The target is the poly(3-hydroxyalkanoate) depolymerase of Chitinophaga solisilvae, and the sequence shown may be just one domain of it. The site is a largely helical surface that mixes small and hydrophobic side chains with charged ones. All structures and outcomes here were computed, and none was measured in an experiment.

Target sequence: MKSEIIHLITQILIEIIPDLADADIDPNESFVKLGANSVDRGELIALTIERLDLNIFPTELASAQTVNELADLIEEKG

Starting design, a 91-residue helical minibinder: SKEEALKEMLEKMKEVEKFYIEKFKNQNPTEENLKENIREFRRKMEDIMEEYEDKYGLDEDEVEAKSEKALILFFTAIRSVFREKKKKNQQ

In silico complex, binder last:
């Protein structure tokens, strides 16, 4: 369940930053170190909510700094 | 002050967000148009954040943190417009 969420978030991140397609994305690596600025992260959160059909206020996910943290917040609040 | 500069930055960002939402509302709802609006929006927002960081010596992490909610709301809004317009076109 969480692994499926992590996989989806990772796919969306690659859509936003295509250079990551050839990388082994560590779910515990910070978005900043992966090259995702605040604009990229805003898009990531919006797309994640849309594709998972989440009933979460988008700003509740703003504190996540890694793929794993975002997945944790989604499981907690979803 | 730095607090006033941050507030001014956020007001500028809100104006840019409003502009691109309205621009996209007046366009055909294609993936290409959505991507173009997002690309231009990204450029403008990154320029604004950089300008205020350089001019007023604002902390990059604080600028990012204060901007994050507004950026999330923009992407949510423009994607909502995209979905609504595509639904309308399928009628």
């Amino acid at each position: 369940m969480k692994s499926e969420i992590i996989h989806l978030i990772t796919q969306i991140l690659i859509e936003i930053i295509p250079d990551l397609a050839d990388a082994d994305i560590d779910p515990n690596e910070s978005f900043v170190k992966l090259g995702a600025n605040s604009v990229d992260r805003g898009e990531l959160i919006a797309l994640t909510i849309e594709r998972l059909d989440l009933n979460i206020f988008p700003t509740e996910l703003a504190s996540a700094q890694t793929v794993n943290e975002l997945a944790d917040l989604i499981e907690e609040k979803g | 002050s730095k607090e006033e500069a941050l507030k001014e930055m956020l007001e500028k960002m809100k104006e840019v967000e409003k502009f691109y939402i309205e621009k996209f509302k007046n366009q055909n709802p294609t993936e290409e148009n959505l991507k173009e609006n997002i690309r231009e929006f990204r450029r403008k927002m990154e320029d604004i954040m950089e300008e205020y960081e350089d001019k007023y010596g604002l902390d990059e992490d604080e600028v990012e943190a204060k901007s994050e909610k507004a950026l999330i709301l923009f992407f949510t809004a423009i994607r909502s417009v995209f979905r609504e317009k595509k639904k309308k076109n399928q009628q």

Each round mutated the best design so far, called the parent. Mutated residues belong to the binder, and the partners they touch belong to the target.

## Round 1

R42Y, M45F, F75R and T76Y were made together. Arg42 had formed salt bridges with Asp40 and Glu43, Phe75 had covered Val39, Gly42 and Glu43, and Thr76 had rested on Pro58. Met45 had no steady partner. The variant ranked far lower and could not be placed reliably on the target. Losing both the salt bridges and the aromatic cover may have been responsible.

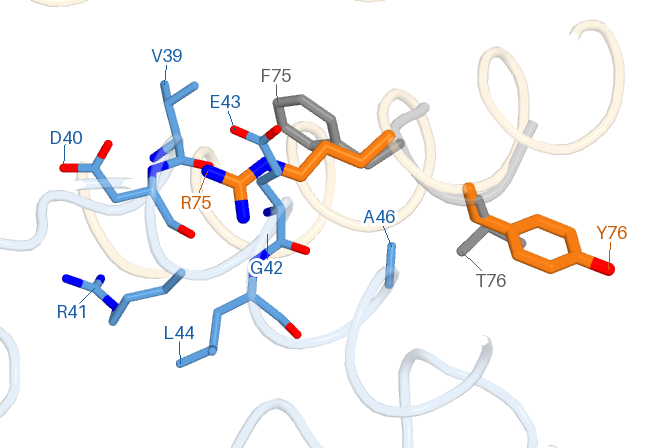
F75R and T76Y overlaid on the parent's pose near target Val39, Gly42 and Glu43, with old side chains gray, new ones orange and target residues blue. Each close-up shows one of several predicted models, with close polar atoms joined by dashes; the text goes by what most predictions agree on, which may be fewer bonds.

## Round 2

I38D, L71I, I72R and T76V came next. Ile38 had grazed Glu43, Leu71 had lain against Ser38 and Val39, Ile72 had nestled among Ile45, Pro58 and Ala62, and Thr76 had touched Pro58. Predicted binding was sharply reduced, and no dependable pose emerged. Arginine in Ile72's nonpolar niche was a plausible cause.

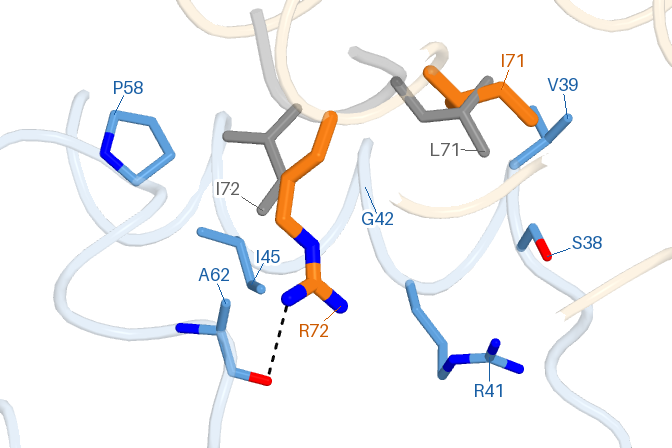
I72R and L71I beside target Ser38, Val39, Ile45, Pro58 and Ala62.

## Round 3

E64S replaced a glutamate that hydrogen-bonded to Ser38 and paired with Arg41, while R79K replaced an arginine that touched Leu47 and paired with Glu50. Computed binding went down. Ser64 hardly reached its partners, and Lys79 kept only Leu47. Binder Glu68 also lost its salt bridge to Arg41, so the shorter side chains probably thinned the polar network.

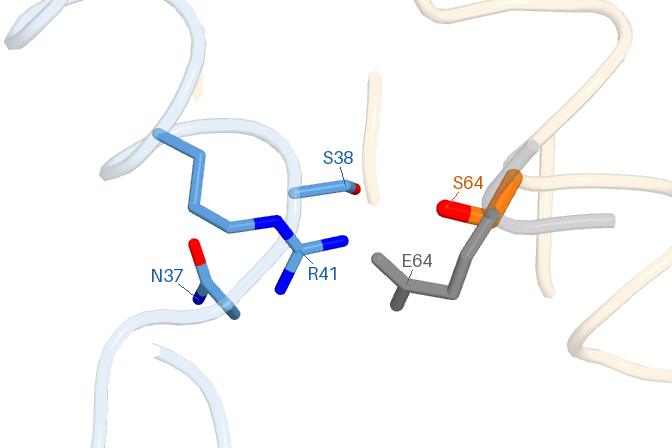
E64S near target Asn37, Ser38 and Arg41.

## Round 4

E17K changed a residue with no steady target contact, and T76Y changed the threonine on Pro58. The pair was predicted to stabilize the complex greatly and became the parent. Tyr76 reached Ile49 as well as Pro58, and binder Lys69 gained contact with Ala62. The ring's wider hydrophobic coverage was the likeliest reason, although Lys17 may have contributed from outside the interface. T76Y alone was therefore unlikely to explain round 1.

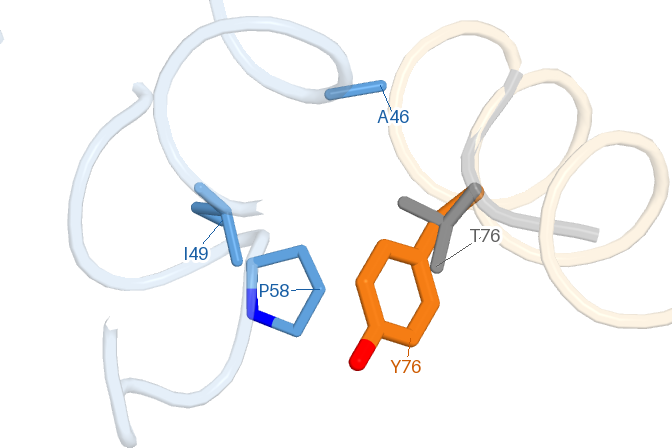
T76Y beside target Ala46, Ile49 and Pro58.

## Round 5

R42H altered the arginine bridging Asp40 and Glu43, and L71I altered the leucine against Ser38 and Val39. Together they were predicted to be very harmful, leaving the binding pose uncertain. Histidine is shorter than arginine and mostly neutral, while isoleucine branches closer to the backbone than leucine. Either could have spoiled the fit around Val39.

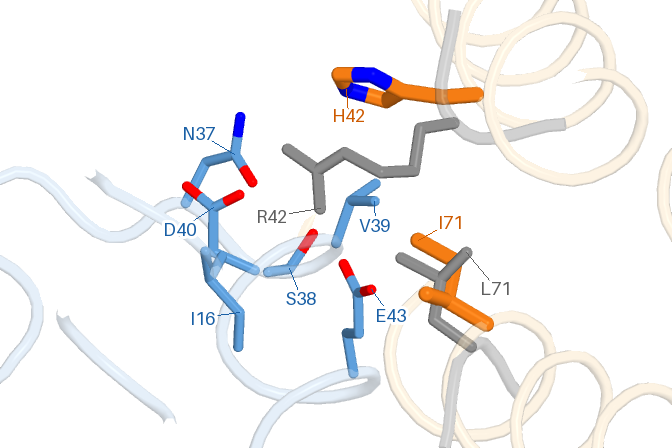
R42H and L71I near target Ser38, Val39, Asp40 and Glu43.

## Round 6

M49K and E68L replaced a methionine that brushed Ser38 and Val39 and a glutamate that paired with Arg41. This design ranked lower. Lys49 hydrogen-bonded to Ser38, and Leu68 settled against Ser38, Arg41 and Ala62, but binder Glu64 lost its own salt bridge to Arg41. The lost charge pairs or a poorly accommodated lysine might have outweighed the new contacts.

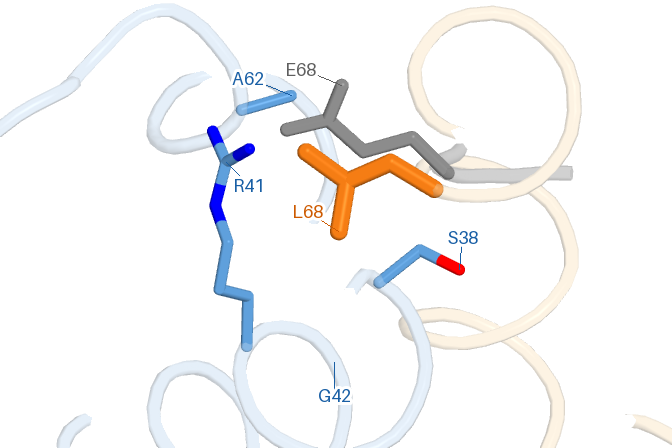
E68L beside target Ser38, Arg41 and Ala62.

## Round 7

R42Q, E46K, E64D and F75S were combined. Arg42 had held Asp40 and Glu43, Glu46 had hydrogen-bonded to Asn37 close to the like-charged Asp40, Glu64 had engaged Ser38 and Arg41, and Phe75 had lain over Val39, Gly42 and Glu43. Computed binding went down steeply, with no trustworthy pose. As in round 1, the charge at binder position 42 and the ring at 75 disappeared together, probably removing too much support.

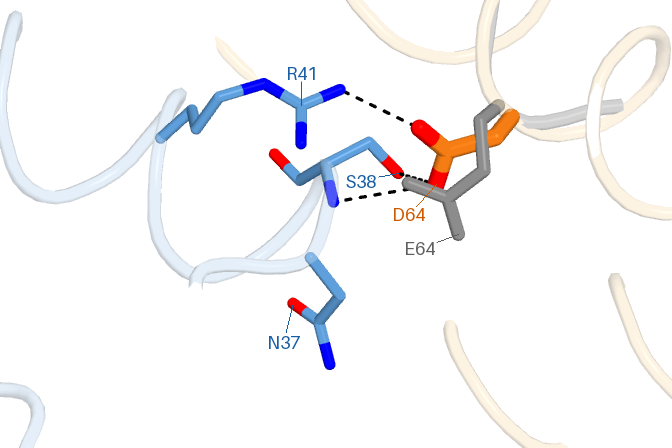
E64D near target Asn37, Ser38 and Arg41.

## Round 8

E8Q and K86E, in the binder's first and third helices, changed residues without steady target partners. Predicted binding was improved, and this became the parent. Neither new residue made a steady contact, so the interface did not explain the gain.

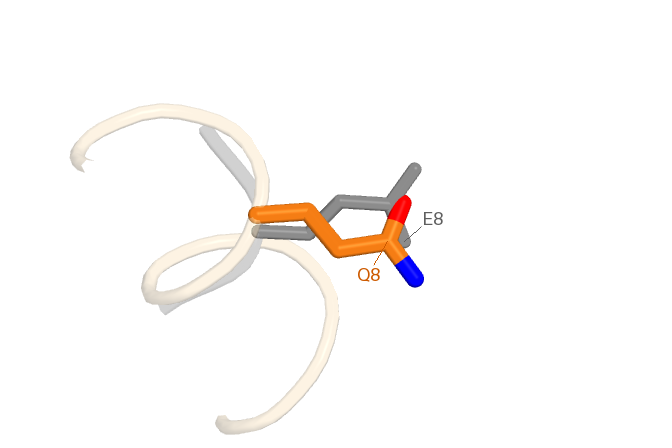
E8Q, with no target residue close enough to be drawn.

## Round 9

The mutations were R42K, E46N, S67A and V81A. Arg42 had bridged Asp40 and Glu43, Glu46 had touched Val39 near Asp40, Ser67 had grazed Ser38, and Val81 had no steady partner. The set was predicted to be harmless, but it brought no clear gain and the parent stayed. Lys42 preserved both salt bridges, suggesting that a long, positive side chain was what this spot needed. Asn46 hydrogen-bonded to Asn37, and neither alanine engaged the target.

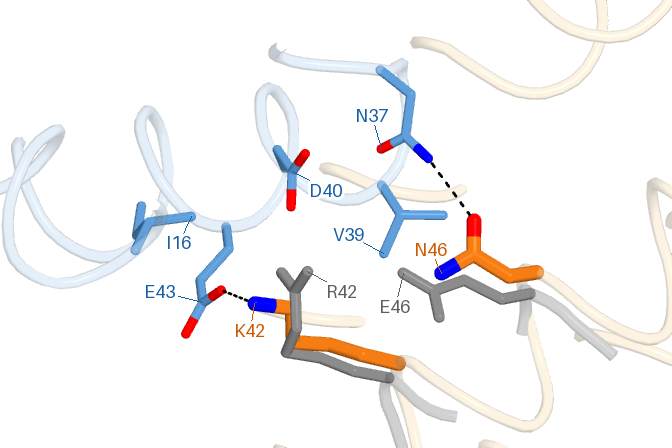
R42K and E46N near target Asn37, Val39, Asp40 and Glu43.

## Round 10

E68D shortened a glutamate that by now only skimmed Arg41 and Ala62, and L71A trimmed the leucine on Ser38 and Val39. The changes were predicted to destabilize the complex severely. Asp68 formed a salt bridge with Arg41, but Ala71 scarcely touched the target, and binder Lys69 and Leu73 each lost packing. The new charge pair apparently could not replace the leucine's bulk.

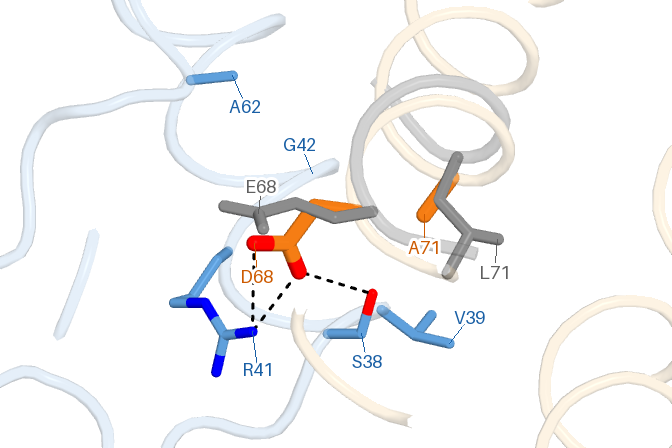
L71A and E68D beside target Ser38, Val39, Arg41 and Ala62.

## Round 11

R42F replaced the partner of Asp40 and Glu43, while E68D again changed the residue in light contact with Arg41 and Ala62. The design ranked far lower and had no convincing pose. Phenylalanine cannot pair with carboxylates, which made it the likelier cause, though E68D had now appeared in two large losses.

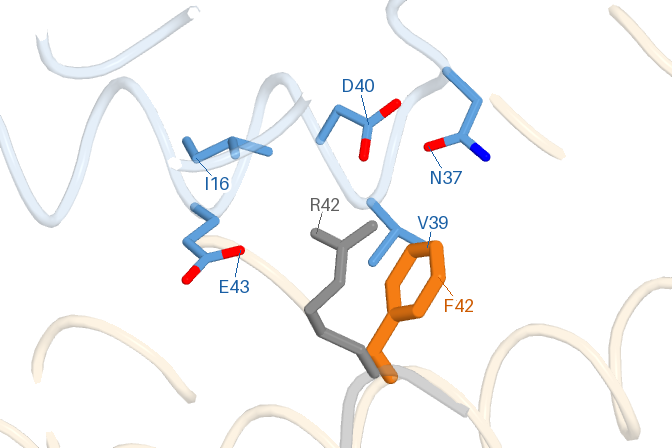
R42F overlaid on the parent's pose near target Val39, Asp40 and Glu43.

## Round 12

E64Y, I72F, Y76M and R83Y all fell in the third helix. Glu64 had bonded to Ser38 and Arg41, Ile72 had sat among Ile45, Pro58 and Ala62, Tyr76 had spanned Ile49 and Pro58, and Arg83 had paired with Glu50. Predicted binding was greatly reduced, and the pose was unresolved. Lost salt bridges or crowding by the new rings could each have accounted for this.

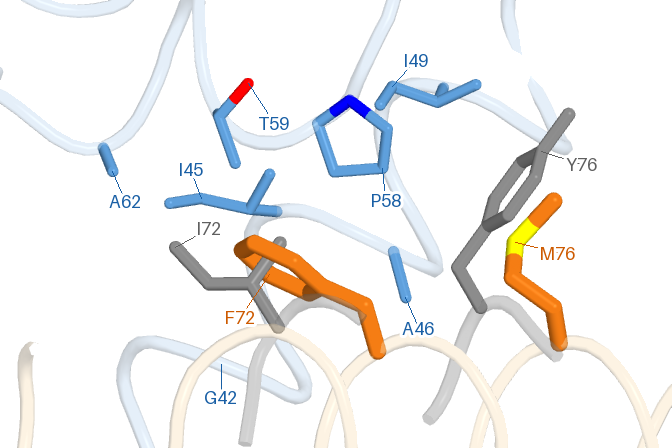
I72F and Y76M near target Ile45, Ile49, Pro58 and Ala62.

## Round 13

E64D shortened the partner of Ser38 and Arg41, and R79Q neutralized the arginine that touched Leu47 and paired with Glu50. Computed binding went down. Asp64 retained the glutamate's contacts, whereas Gln79 traded the salt bridge for hydrogen bonds to Glu50 and the Ala46 backbone. Together with round 3, this suggested that Arg79's charge pair mattered.

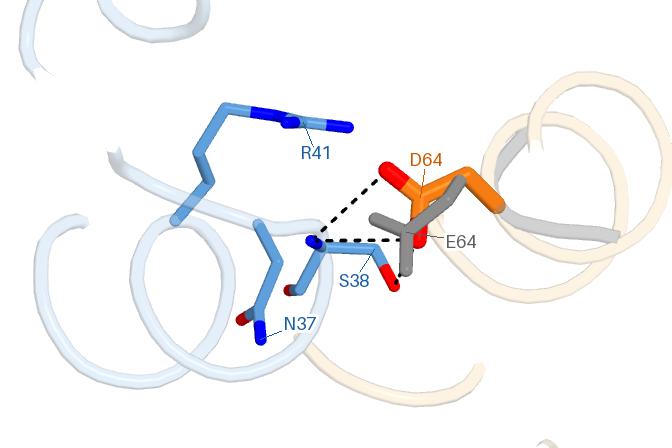
E64D beside target Asn37, Ser38 and Arg41.

## Round 14

R42M, E46D, K69R and R83Q were tried together. Arg42 had paired with Asp40 and Glu43, Glu46 had touched Val39, Lys69 had lain on Thr59 and Ala62, and Arg83 had paired with Glu50. The combination was predicted to be very harmful and yielded no reliable pose. Removing two positive charges that faced acidic target residues was the probable reason.

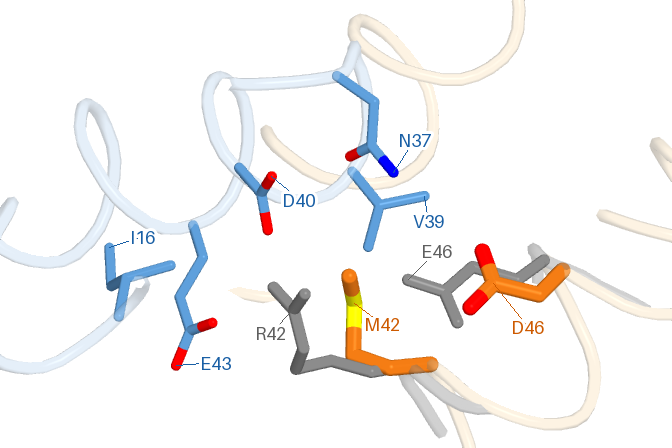
R42M and E46D overlaid on the parent's pose near target Asn37, Val39, Asp40 and Glu43.

## Round 15

K7E and F24L changed first-helix residues with no steady partners. With them came E46N, at the glutamate near Asp40, and E68L, at the one skimming Arg41 and Ala62. The variant ranked higher and became the parent. Asn46 hydrogen-bonded to Asn37 and removed a like-charge pairing, while Leu68 fitted against Ser38, Arg41 and Ala62. Both may have helped, though neither had brought a gain in its earlier combination. Binder Glu64 again lost its salt bridge to Arg41, which shifted suspicion for round 6 toward M49K.

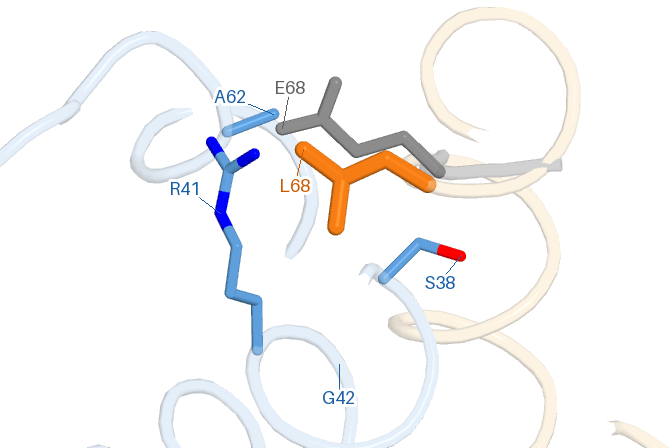
E68L against target Ser38, Arg41 and Ala62.

## Round 16

E64L replaced the glutamate that touched Asn37 and hydrogen-bonded to Ser38, and L73P replaced a leucine lying on Phe57, Pro58 and Thr59. The pair was predicted to destabilize the complex strongly. Leu64 kept packing and a backbone hydrogen bond with Ser38, but Pro73 only grazed Thr59, and binder Leu68 and Lys69 lost contacts. Proline probably distorted the main binding helix.

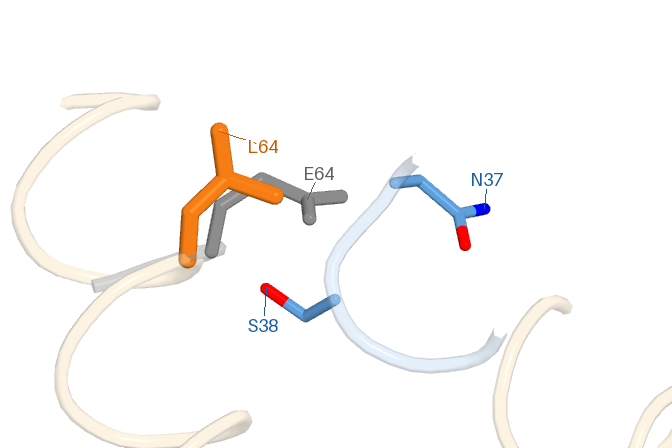
E64L near target Asn37 and Ser38.

## Round 17

L68M, L71K, I72F and R83Q were combined. Leu68 had touched Ser38, Arg41 and Ala62, Leu71 had covered Ser38 and Val39, Ile72 had met Ile45, Pro58 and Ala62, and Arg83 had paired with Glu50. Predicted binding was much reduced, and no pose could be trusted. A charge against Val39 and a bulky ring in Ile72's niche were plausible causes.

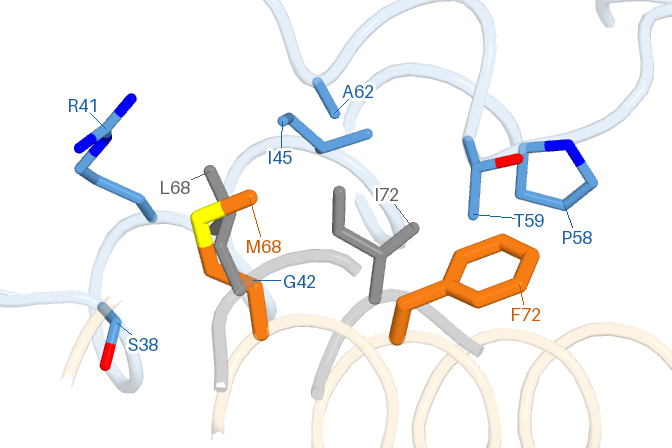
I72F and L68M overlaid on the parent's pose near target Arg41, Ile45, Pro58 and Ala62.

## What the predictions favor

The best design came from round 15 and carried K7E, E8Q, E17K, F24L, E46N, E68L, T76Y and K86E. It ranked far higher than the start, with a confidently predicted interface.

Final sequence: SKEEALEQMLEKMKEVKKFYIEKLKNQNPTEENLKENIREFRRKMNDIMEEYEDKYGLDEDEVEAKSLKALILFFYAIRSVFREKEKKNQQ

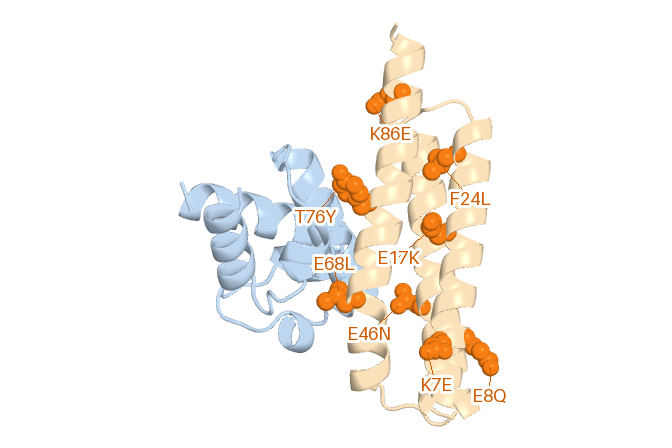
The final complex, with the target pale blue, the binder pale orange and side chains that differ from the start shown as orange spheres.

The predictions favored a hydrophobic face on the binder's third helix. Leu71 and Phe75 covered target Val39, Ile72 and Leu73 met the surface around Pro58, and Tyr76, part of the largest gain, extended to Ile49. Leu68 and Lys69 added packing on target Ala62.

Around that face, they favored arginine or lysine at binder position 42 for target Asp40 and Glu43, and arginines at 79 and 83 for Glu50. Binder Glu64 and the neutral Asn46 supplied hydrogen bonds to target Ser38 and Asn37, respectively.

The changes to avoid were loss of positive charge at binder position 42, proline within the third helix, and replacement of Leu71, Ile72 or Phase75's aromatic neighbor in that core, Phe75 itself. Every variant with one of these ranked far lower, although mutations always came in groups, so each position's share remained an inference.